# Designing a minibinder against a Halorubrum HTH protein

The target is an HTH hxlR-type domain-containing protein from Halorubrum.

Target sequence: MDFSDSGNGGGPAPPDEFSDEGLDQMIEVLSSAGGAWLIAQLHDEPKRFQTLRQDFPKSPSTIDERLEEGRQAGLVDEQPKYVQKKKYHRLTEKGEVIGDEIERTDLLRIQEEIWRLEQELDEELDAFRESLVEKQDELNEAFIDRVRVSQSKGNDEYDQ

Starting binder sequence: MSPKERKFVRRVRRAYARYLRRVQEIGERLARAGERLERLGGEGAERHFERRAAKLEEALEQALESYIDQVEYITADYLQ

Structure prediction before any mutation:
């Protein structure tokens, strides 16, 4: 007989939350871009979407997807709004167990370092591209000068 | 100090530490933007820096707002 009874809210027995099927669903979320990071953020404290978006380097739709996937996997839910009118996301008890495990790893630090470096690269490339556009005439002249110098080097070899 | 009070203080301290890390990160990004302006020079580089600085100022305001929201949440939870 299942642990179900006449009351749907009765004390559930979740010994199978980490069975093969349940674990597969959680692993898919955790392997998705930002999934483990999201769990770690909510493990720290419940947070609003706007707070999560602030440090998330992917599109806003991606973090919405991760939140929905986390809810479907039973890792994330919402705080009630009756105390505050703002929507906060939080971990379920299942999510807290996963958050504890993530905290034992270096995953969060490594993920944030990668994102930080990607952000730096993007900013440097942006500035570089803008520089090339601004100095197009100078680049043309530098190219012409390099062609002239290459031809002069050939002549100098004869004088040697 | 009671366990409940100790938990409250710890949560607020973590929120503040996160805020300070965010502020430091924003400052480092602004400093790097300034270094790019010095290397590139010119009006285009100045406009690029101004756009970047404006975005970083918005990020700083959002960091403060997030910190305030977190403390408000923690306080409400403590007083429930």
């Amino acid at each position: 007989m299942d642990f179900s009874d006449s009351g749907n809210g009765g004390g559930p027995a979740p010994p199978d939350e980490f069975s093969d099927e349940g674990l597969d669903q959680m692993i898919e979320v955790l392997s998705s871009a930002g999934g483990a990071w999201l769990i770690a953020q909510l493990h720290d404290e419940p947070k609003r979407f706007q707070t999560l978006r602030q440090d998330f380097p992917k599109s806003p739709s991606t973090i919405d997807e991760r939140l929905e996937e986390g809810r479907q996997a039973g890792l994330v839910d919402e705080q009630p709004k009756y105390v505050q009118k703002k929507k906060y996301h939080r971990l379920t008890e299942k999510g807290e167990v996963i958050g504890d495990e993530i905290e034992r790893t270096d995953l969060l630090r490594i993920q944030e370092e990668i994102w930080r470096l990607e952000q730096e690269l993007d900013e440097e490339l942006d500035a570089f591209r803008e520089s090339l556009v601004e100095k197009q005439d100078e680049l043309n002249e530098a190219f012409i000068d390099r062609v002239r110098v290459s031809q002069s080097k050939g002549n100098d070899e004869y004088d040697q | 100090m009671s366990p409940k009070e100790r938990k409250f203080v710890r949560r607020v301290r973590r929120a503040y530490a996160r805020y300070l890390r965010r502020v430091q990160e924003i400052g480092e990004r602004l400093a790097r933007a300034g270094e790019r302006l010095e290397r590139l020079g010119g009006e285009g580089a100045e406009r690029h820096f101004e756009r970047r600085a404006a975005k970083l100022e918005e990020a700083l305001e959002q960091a403060l707002e997030s910190y305030i929201d977190q403390v408000e949440y923690i306080t409400a939870d403590y007083l429930q």

All structures and outcomes here are computed, and none has been measured experimentally.

## Step 1: Leu40Tyr

Problem: Is Leu40Tyr, in the binder's first helix, harmful or helpful?

Solution: Helpful, by prediction, and the variant becomes the running best. Leucine only grazes target Ala127 and Ser131. Tyrosine rests against both, reaches target Phe128 and hydrogen-bonds to target Glu124. Its larger, hydroxyl-tipped ring probably suits this partly polar surface.

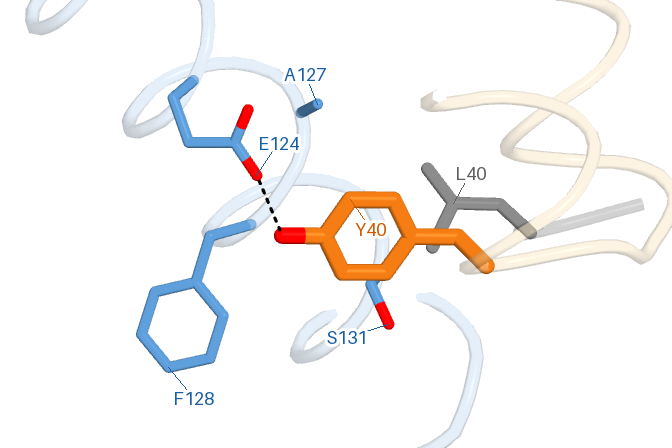
Leu40Tyr, with the old side chain in gray, the new one in orange, and target Glu124, Ala127, Phe128 and Ser131 in blue. Each close-up shows one of several predicted models, with close polar atoms joined by dashes; the text follows the consensus of the predictions, so the two can differ.

## Step 2: Arg11Tyr

Problem: How does Arg11Tyr, in the first helix, change binding?

Solution: It erodes predicted binding and is dropped. Arginine lies against target Glu45 in a salt bridge, whereas tyrosine finds no lasting partner. Binder Ile74 also loses touch with that glutamate. Arginine's particular fit seems to matter here.

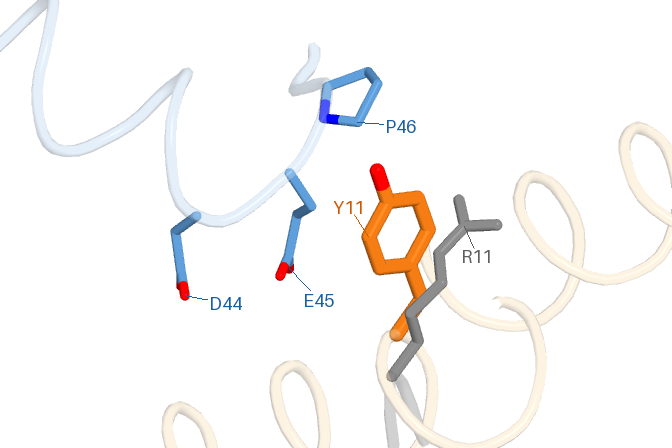
Arg11Tyr beside target Asp44, Glu45 and Pro46.

## Step 3: Arg11Phe, Arg22Lys and Tyr73Phe

Problem: Would you expect Arg11Phe, Arg22Lys and Tyr73Phe to help the binder engage the target?

Solution: No, they are expected to hinder engagement, and none is kept. Binder Phe11 loses the salt bridge to target Glu45, while Lys22 preserves the one to target Asp55. In the second helix, Phe73 still touches target Pro46 and Tyr88 but, lacking a hydroxyl, gives up hydrogen bonds to target Gln79 and Tyr82. Either loss could contribute.

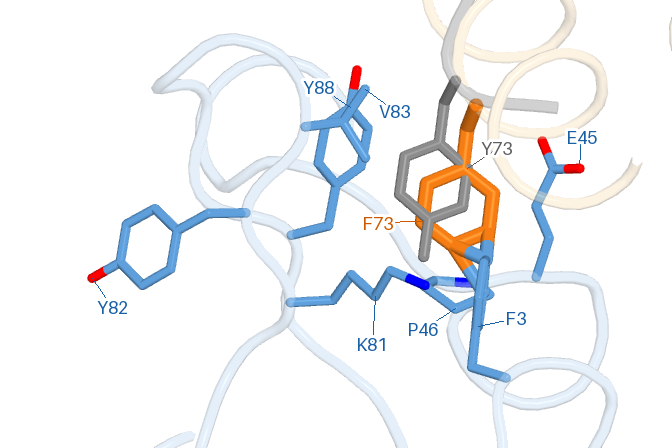
Tyr73Phe among target residues including Pro46, Lys81, Tyr82, Val83 and Tyr88.

## Step 4: Arg18Gln

Problem: Does Arg18Gln, in the first helix, harm or help?

Solution: It is predicted to help and joins the running best. Arginine pairs with target Asp44 but sits near the positive target Lys47. Neutral glutamine hydrogen-bonds to the same aspartate, plausibly keeping the contact without the repulsion. The backbone of binder Ala59 also gains a hydrogen bond to target Gln54.

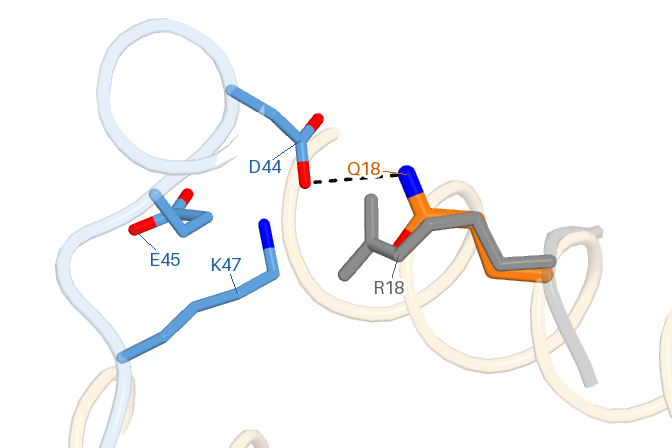
Arg18Gln with target Asp44, Glu45 and Lys47.

## Step 5: Arg32Lys, Glu43Lys and His48Val

Problem: Briefly, how do Arg32Lys, Glu43Lys and His48Val change binding?

Solution: They boost modelled binding, and all are carried forward. Binder Lys32 retains the salt bridge to target Glu120, and Lys43 the backbone hydrogen bond to target Glu134. In the second helix, Val48 leans on target Glu130, where histidine met Asp126 and Ala127, and binder Arg51 gains a salt bridge to target Asp126. Replacing glutamate with lysine may suit this acidic helix, but no mutation can be credited alone.

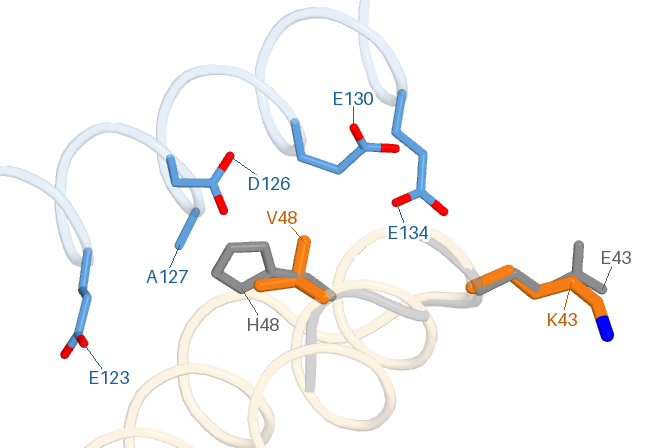
His48Val and Glu43Lys along target Glu123, Asp126, Ala127, Glu130 and Glu134.

## Step 6: Arg6Ala, Lys32Arg and Ser66Asn

Problem: Should Arg6Ala, Lys32Arg and Ser66Asn help the binder engage?

Solution: No, predicted engagement seems unaffected, so the running best stands. Binder position 6 has no stable contact either way, and both residues at 32 pair with target Glu120. Asn66 keeps serine's hydrogen bond to target Gln54 but loses the one to Thr51. A new hydrogen bond between binder Arg29 and target Gln119 may compensate.

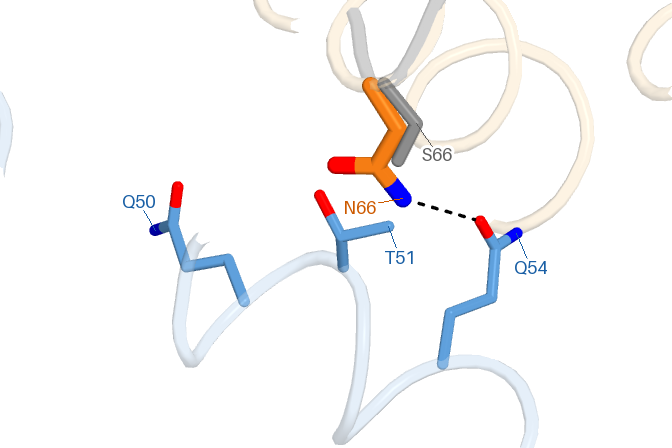
Ser66Asn near target Gln50, Thr51 and Gln54.

## Step 7: Arg11Lys

Problem: Is Arg11Lys harmful or helpful?

Solution: Very harmful, according to the prediction, so arginine stays. Lysine still forms a salt bridge with target Glu45, so the local contacts do not explain the drop. Farther away, binder Ala59 and Ser66 lose hydrogen bonds to target Gln54 and Thr51, respectively. Positive charge alone appears insufficient at position 11.

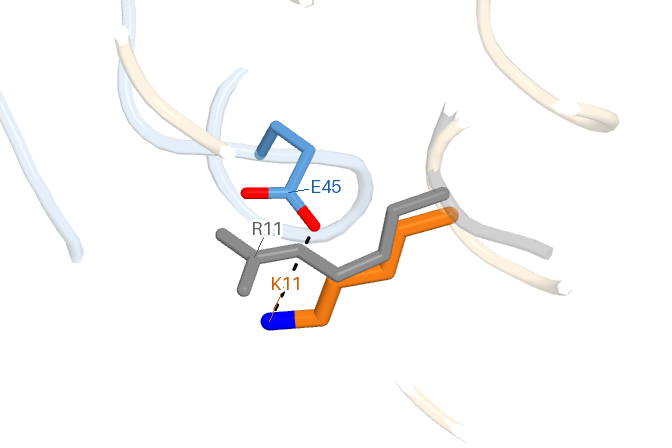
Arg11Lys next to target Glu45.

## Step 8: Arg36Ile

Problem: In short, what does Arg36Ile, in the first helix, do to binding?

Solution: It leaves computed binding about as it is and is not adopted. Arginine forms salt bridges with target Glu123 and Glu124, while isoleucine merely rests against Glu123. Binder Arg29 and Arg39 also pair with these glutamates, which may make Arg36 dispensable.

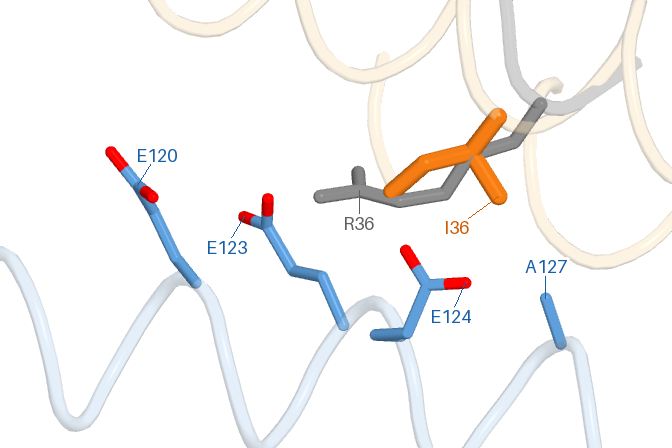
Arg36Ile facing target Glu120, Glu123, Glu124 and Ala127.

## Step 9: Gln18Arg, Glu72Ile and Tyr73Asp

Problem: Would you expect Gln18Arg, Glu72Ile and Tyr73Asp to aid engagement?

Solution: No, they are predicted to hinder it greatly and are discarded. Binder Arg18 again puts positive charge near target Lys47, and Ile72 loses the salt bridge to target Lys86. Asp73 trades the ring's packing for salt bridges to target Arg48 and Lys86, while binder Asp69 loses its own to that lysine. The new charge pairs seemingly cannot offset the combined losses.

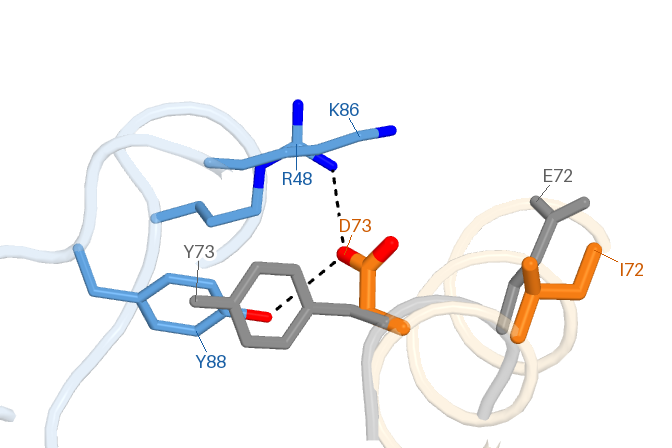
Tyr73Asp and Glu72Ile with target Arg48, Lys86 and Tyr88, the old binder overlaid on the new pose.

## Step 10: Arg11Asn

Problem: Does Arg11Asn hurt or help?

Solution: It hurts badly in the prediction and is rejected. The binder can no longer be placed reliably on the target, so its new contacts are unknown. Short, neutral asparagine probably cannot reproduce the way arginine's long side chain and broad charged tip meet target Glu45.

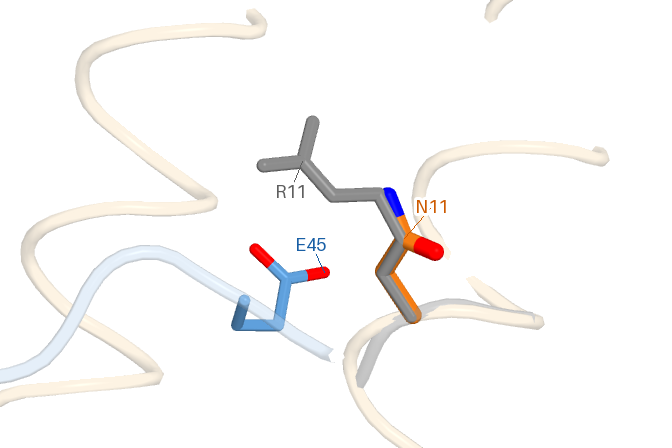
Arg11Asn near target Glu45, with the variant superimposed on the earlier pose.

## Step 11: Gln80Arg

Problem: How, does Gln80Arg at the binder's C-terminus change binding?

Solution: It weakens predicted binding, so glutamine stays. Glutamine hydrogen-bonds to target Lys81, whereas arginine only brushes target Val83. Binder Tyr73 shifts off both residues toward target Gln79. A positive side chain may be unwelcome beside that lysine.

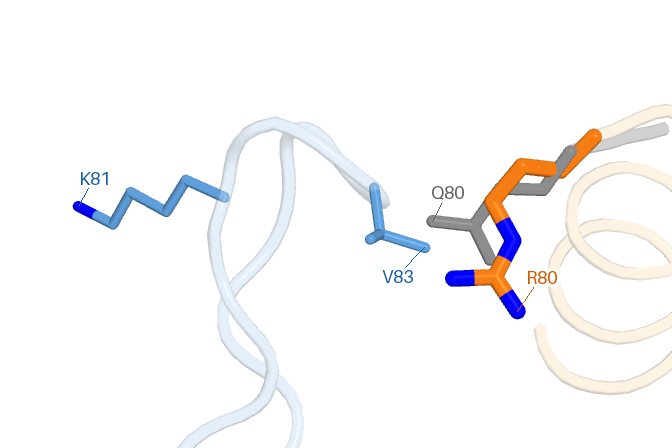
Gln80Arg beside target Lys81 and Val83.

## Step 12: Asp69Gln

Problem: Is Asp69Gln, in the second helix, likely to help engagement?

Solution: No, it is expected to hinder engagement severely and is dropped. Aspartate forms salt bridges with target Arg48 and Lys86. Glutamine hydrogen-bonds to that arginine and keeps the backbone hydrogen bond to target Tyr88, but offers no charge. Binder Glu72 also loses its bridge to target Lys86. This basic patch appears to need an acidic partner.

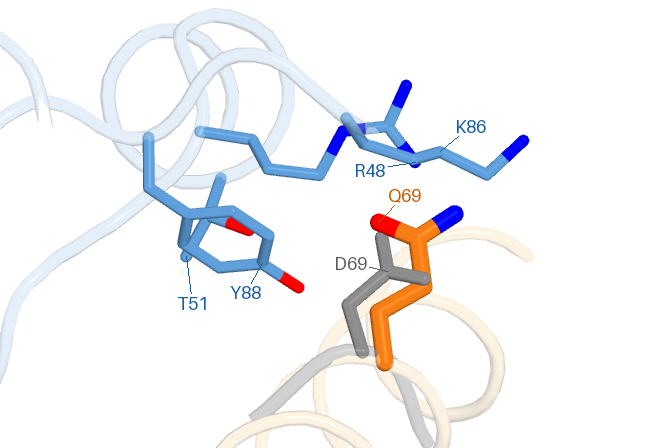
Asp69Gln among target Arg48, Thr51, Lys86 and Tyr88.

## Step 13: Gly44Ala

Problem: Is Gly44Ala, early in the second helix, harmful or helpful?

Solution: Neither, by prediction, and glycine is retained. Alanine keeps the backbone hydrogen bond to target Glu134 and adds packing against it and Glu130. Binder Arg47, however, loses its salt bridge to target Glu130, so the effects may cancel.

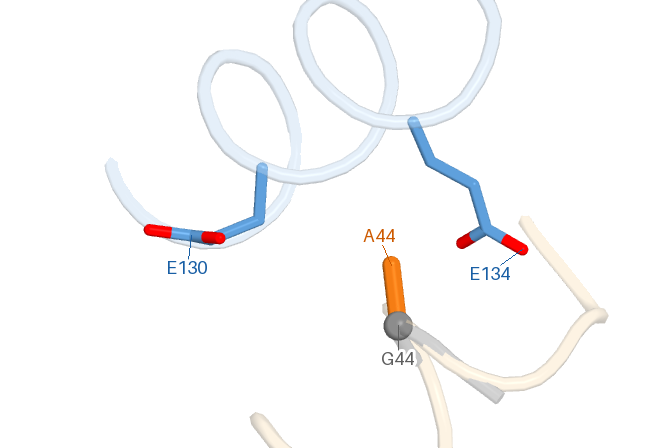
Gly44Ala with target Glu130 and Glu134.

## Step 14: Arg11Tyr, Arg52Gly and Ile74Met

Problem: Briefly, what do Arg11Tyr, Arg52Gly and Ile74Met do to binding?

Solution: They sharply erode modelled binding, and none is kept. In the running best, Arg11 and Ile74 meet target Glu45, and Arg52 pairs with target Asp126. The variant has no dependable placement to compare. Arg11Tyr is already unfavorable alone, and glycine may add to the damage by removing a salt bridge and loosening the second helix.

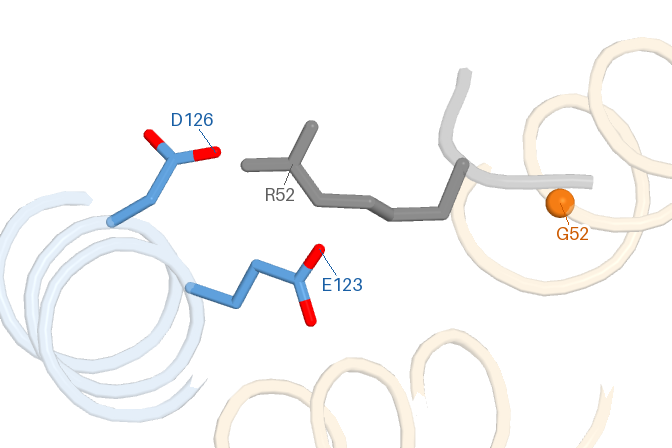
Arg52Gly near target Glu123 and Asp126, with the variant overlaid on the earlier pose.

## Step 15: Gly42Ala, Gly44Ala and Glu72Asn

Problem: Would you expect Gly42Ala, Gly44Ala and Glu72Asn to help the binder engage?

Solution: No, predicted engagement is far poorer, and the running best stands. The binder sits differently, with positions 42 and 44 losing touch with target Glu134, and position 72 with target Lys86. Gly44Ala is tolerated alone, so suspicion falls on the lost charge at 72, the replaced loop glycine at 42, or the combination.

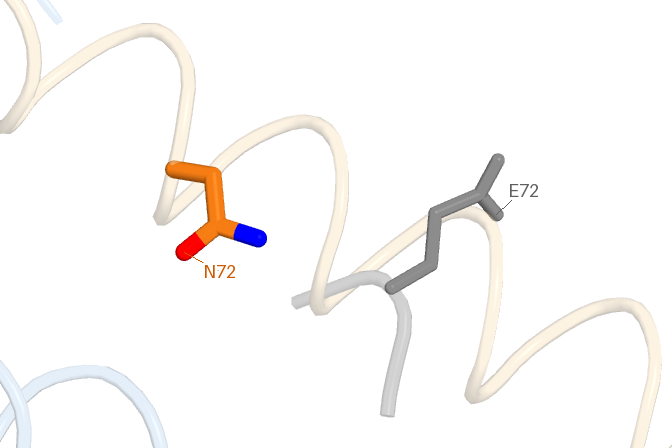
Glu72Asn, with the old binder overlaid on the new pose and no target residue near enough to draw.

## Step 16: Glu72Lys, Tyr73Gly and Ile74Val

Problem: Are Glu72Lys, Tyr73Gly and Ile74Val harmful or helpful?

Solution: Very harmful, as computed, and they are discarded. No trustworthy bound arrangement emerges, so only the old contacts offer clues. Binder Lys72 reverses the charge that pairs with target Lys86. Gly73 removes the ring lying against target Pro46, Lys81, Val83 and Tyr88, and Val74 shortens the side chain touching target Glu45. Any of these could contribute.

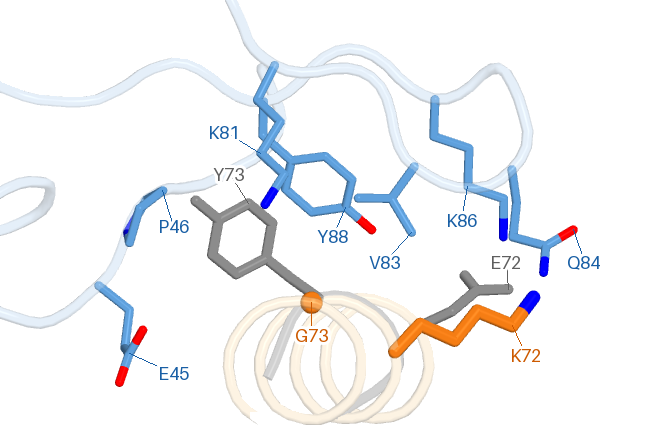
Tyr73Gly and Glu72Lys near target Pro46, Lys81, Val83, Lys86 and Tyr88, with the variant superimposed on the earlier pose.

## Step 17: Arg22Asn

Problem: How does Arg22Asn, in the first helix, change binding?

Solution: It erodes predicted binding, so arginine stays. The salt bridge to target Asp55 gives way to glancing contact with that residue and Gln54. Binder Gln18, Ala59 and Ser66 also lose hydrogen bonds. A long, positive side chain probably helps seat this region.

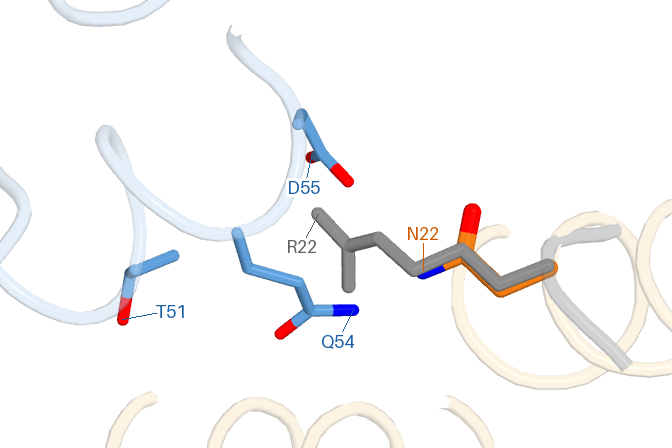
Arg22Asn beside target Thr51, Gln54 and Asp55.

## The final design

The overall best is the design from step 5, carrying Arg18Gln, Arg32Lys, Leu40Tyr, Glu43Lys and His48Val. Its predicted binding is far better than that of the starting design, and its interface is modelled with confidence.

Final binder sequence: MSPKERKFVRRVRRAYAQYLRRVQEIGERLAKAGERLERYGGKGAERVFERRAAKLEEALEQALESYIDQVEYITADYLQ

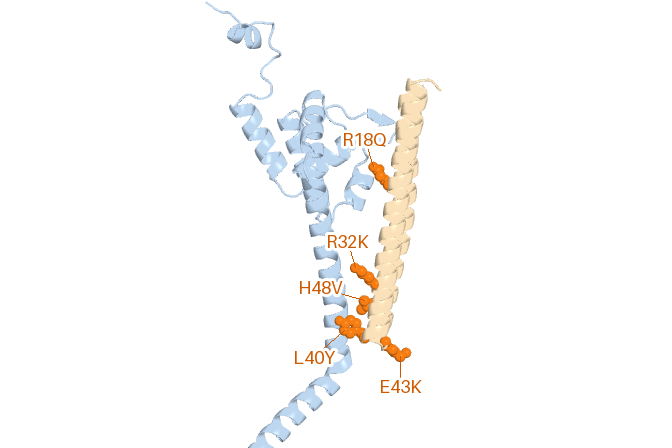
The whole final complex, with the target in pale blue, the binder in pale orange and the mutated side chains as orange spheres.

## What does this target want from a binder?

Against target Asp44, Glu45 and Asp55, the predictions favor arginine specifically at binder position 11 and a long, positive side chain at 22. Position 18, close to target Lys47, fares better as neutral glutamine.

At the target's strands and neighboring loop, they favor aspartate at binder position 69, facing target Arg48 and Lys86, and glutamine over arginine at 80. An acid at 72 and tyrosine at 73 also look valuable, though they are changed only alongside other mutations.

Along the target's acidic helix, from Glu120 to Glu134, they favor tyrosine at binder position 40 amid largely positive neighbors, with Lys32, Lys43 and Val48 supported only as a group. Not every salt bridge matters, since binder position 36 tolerates isoleucine.

The predictions argue against replacing binder Arg11, even with lysine, neutralizing binder Asp69, or placing positive charge beside the target's lysines.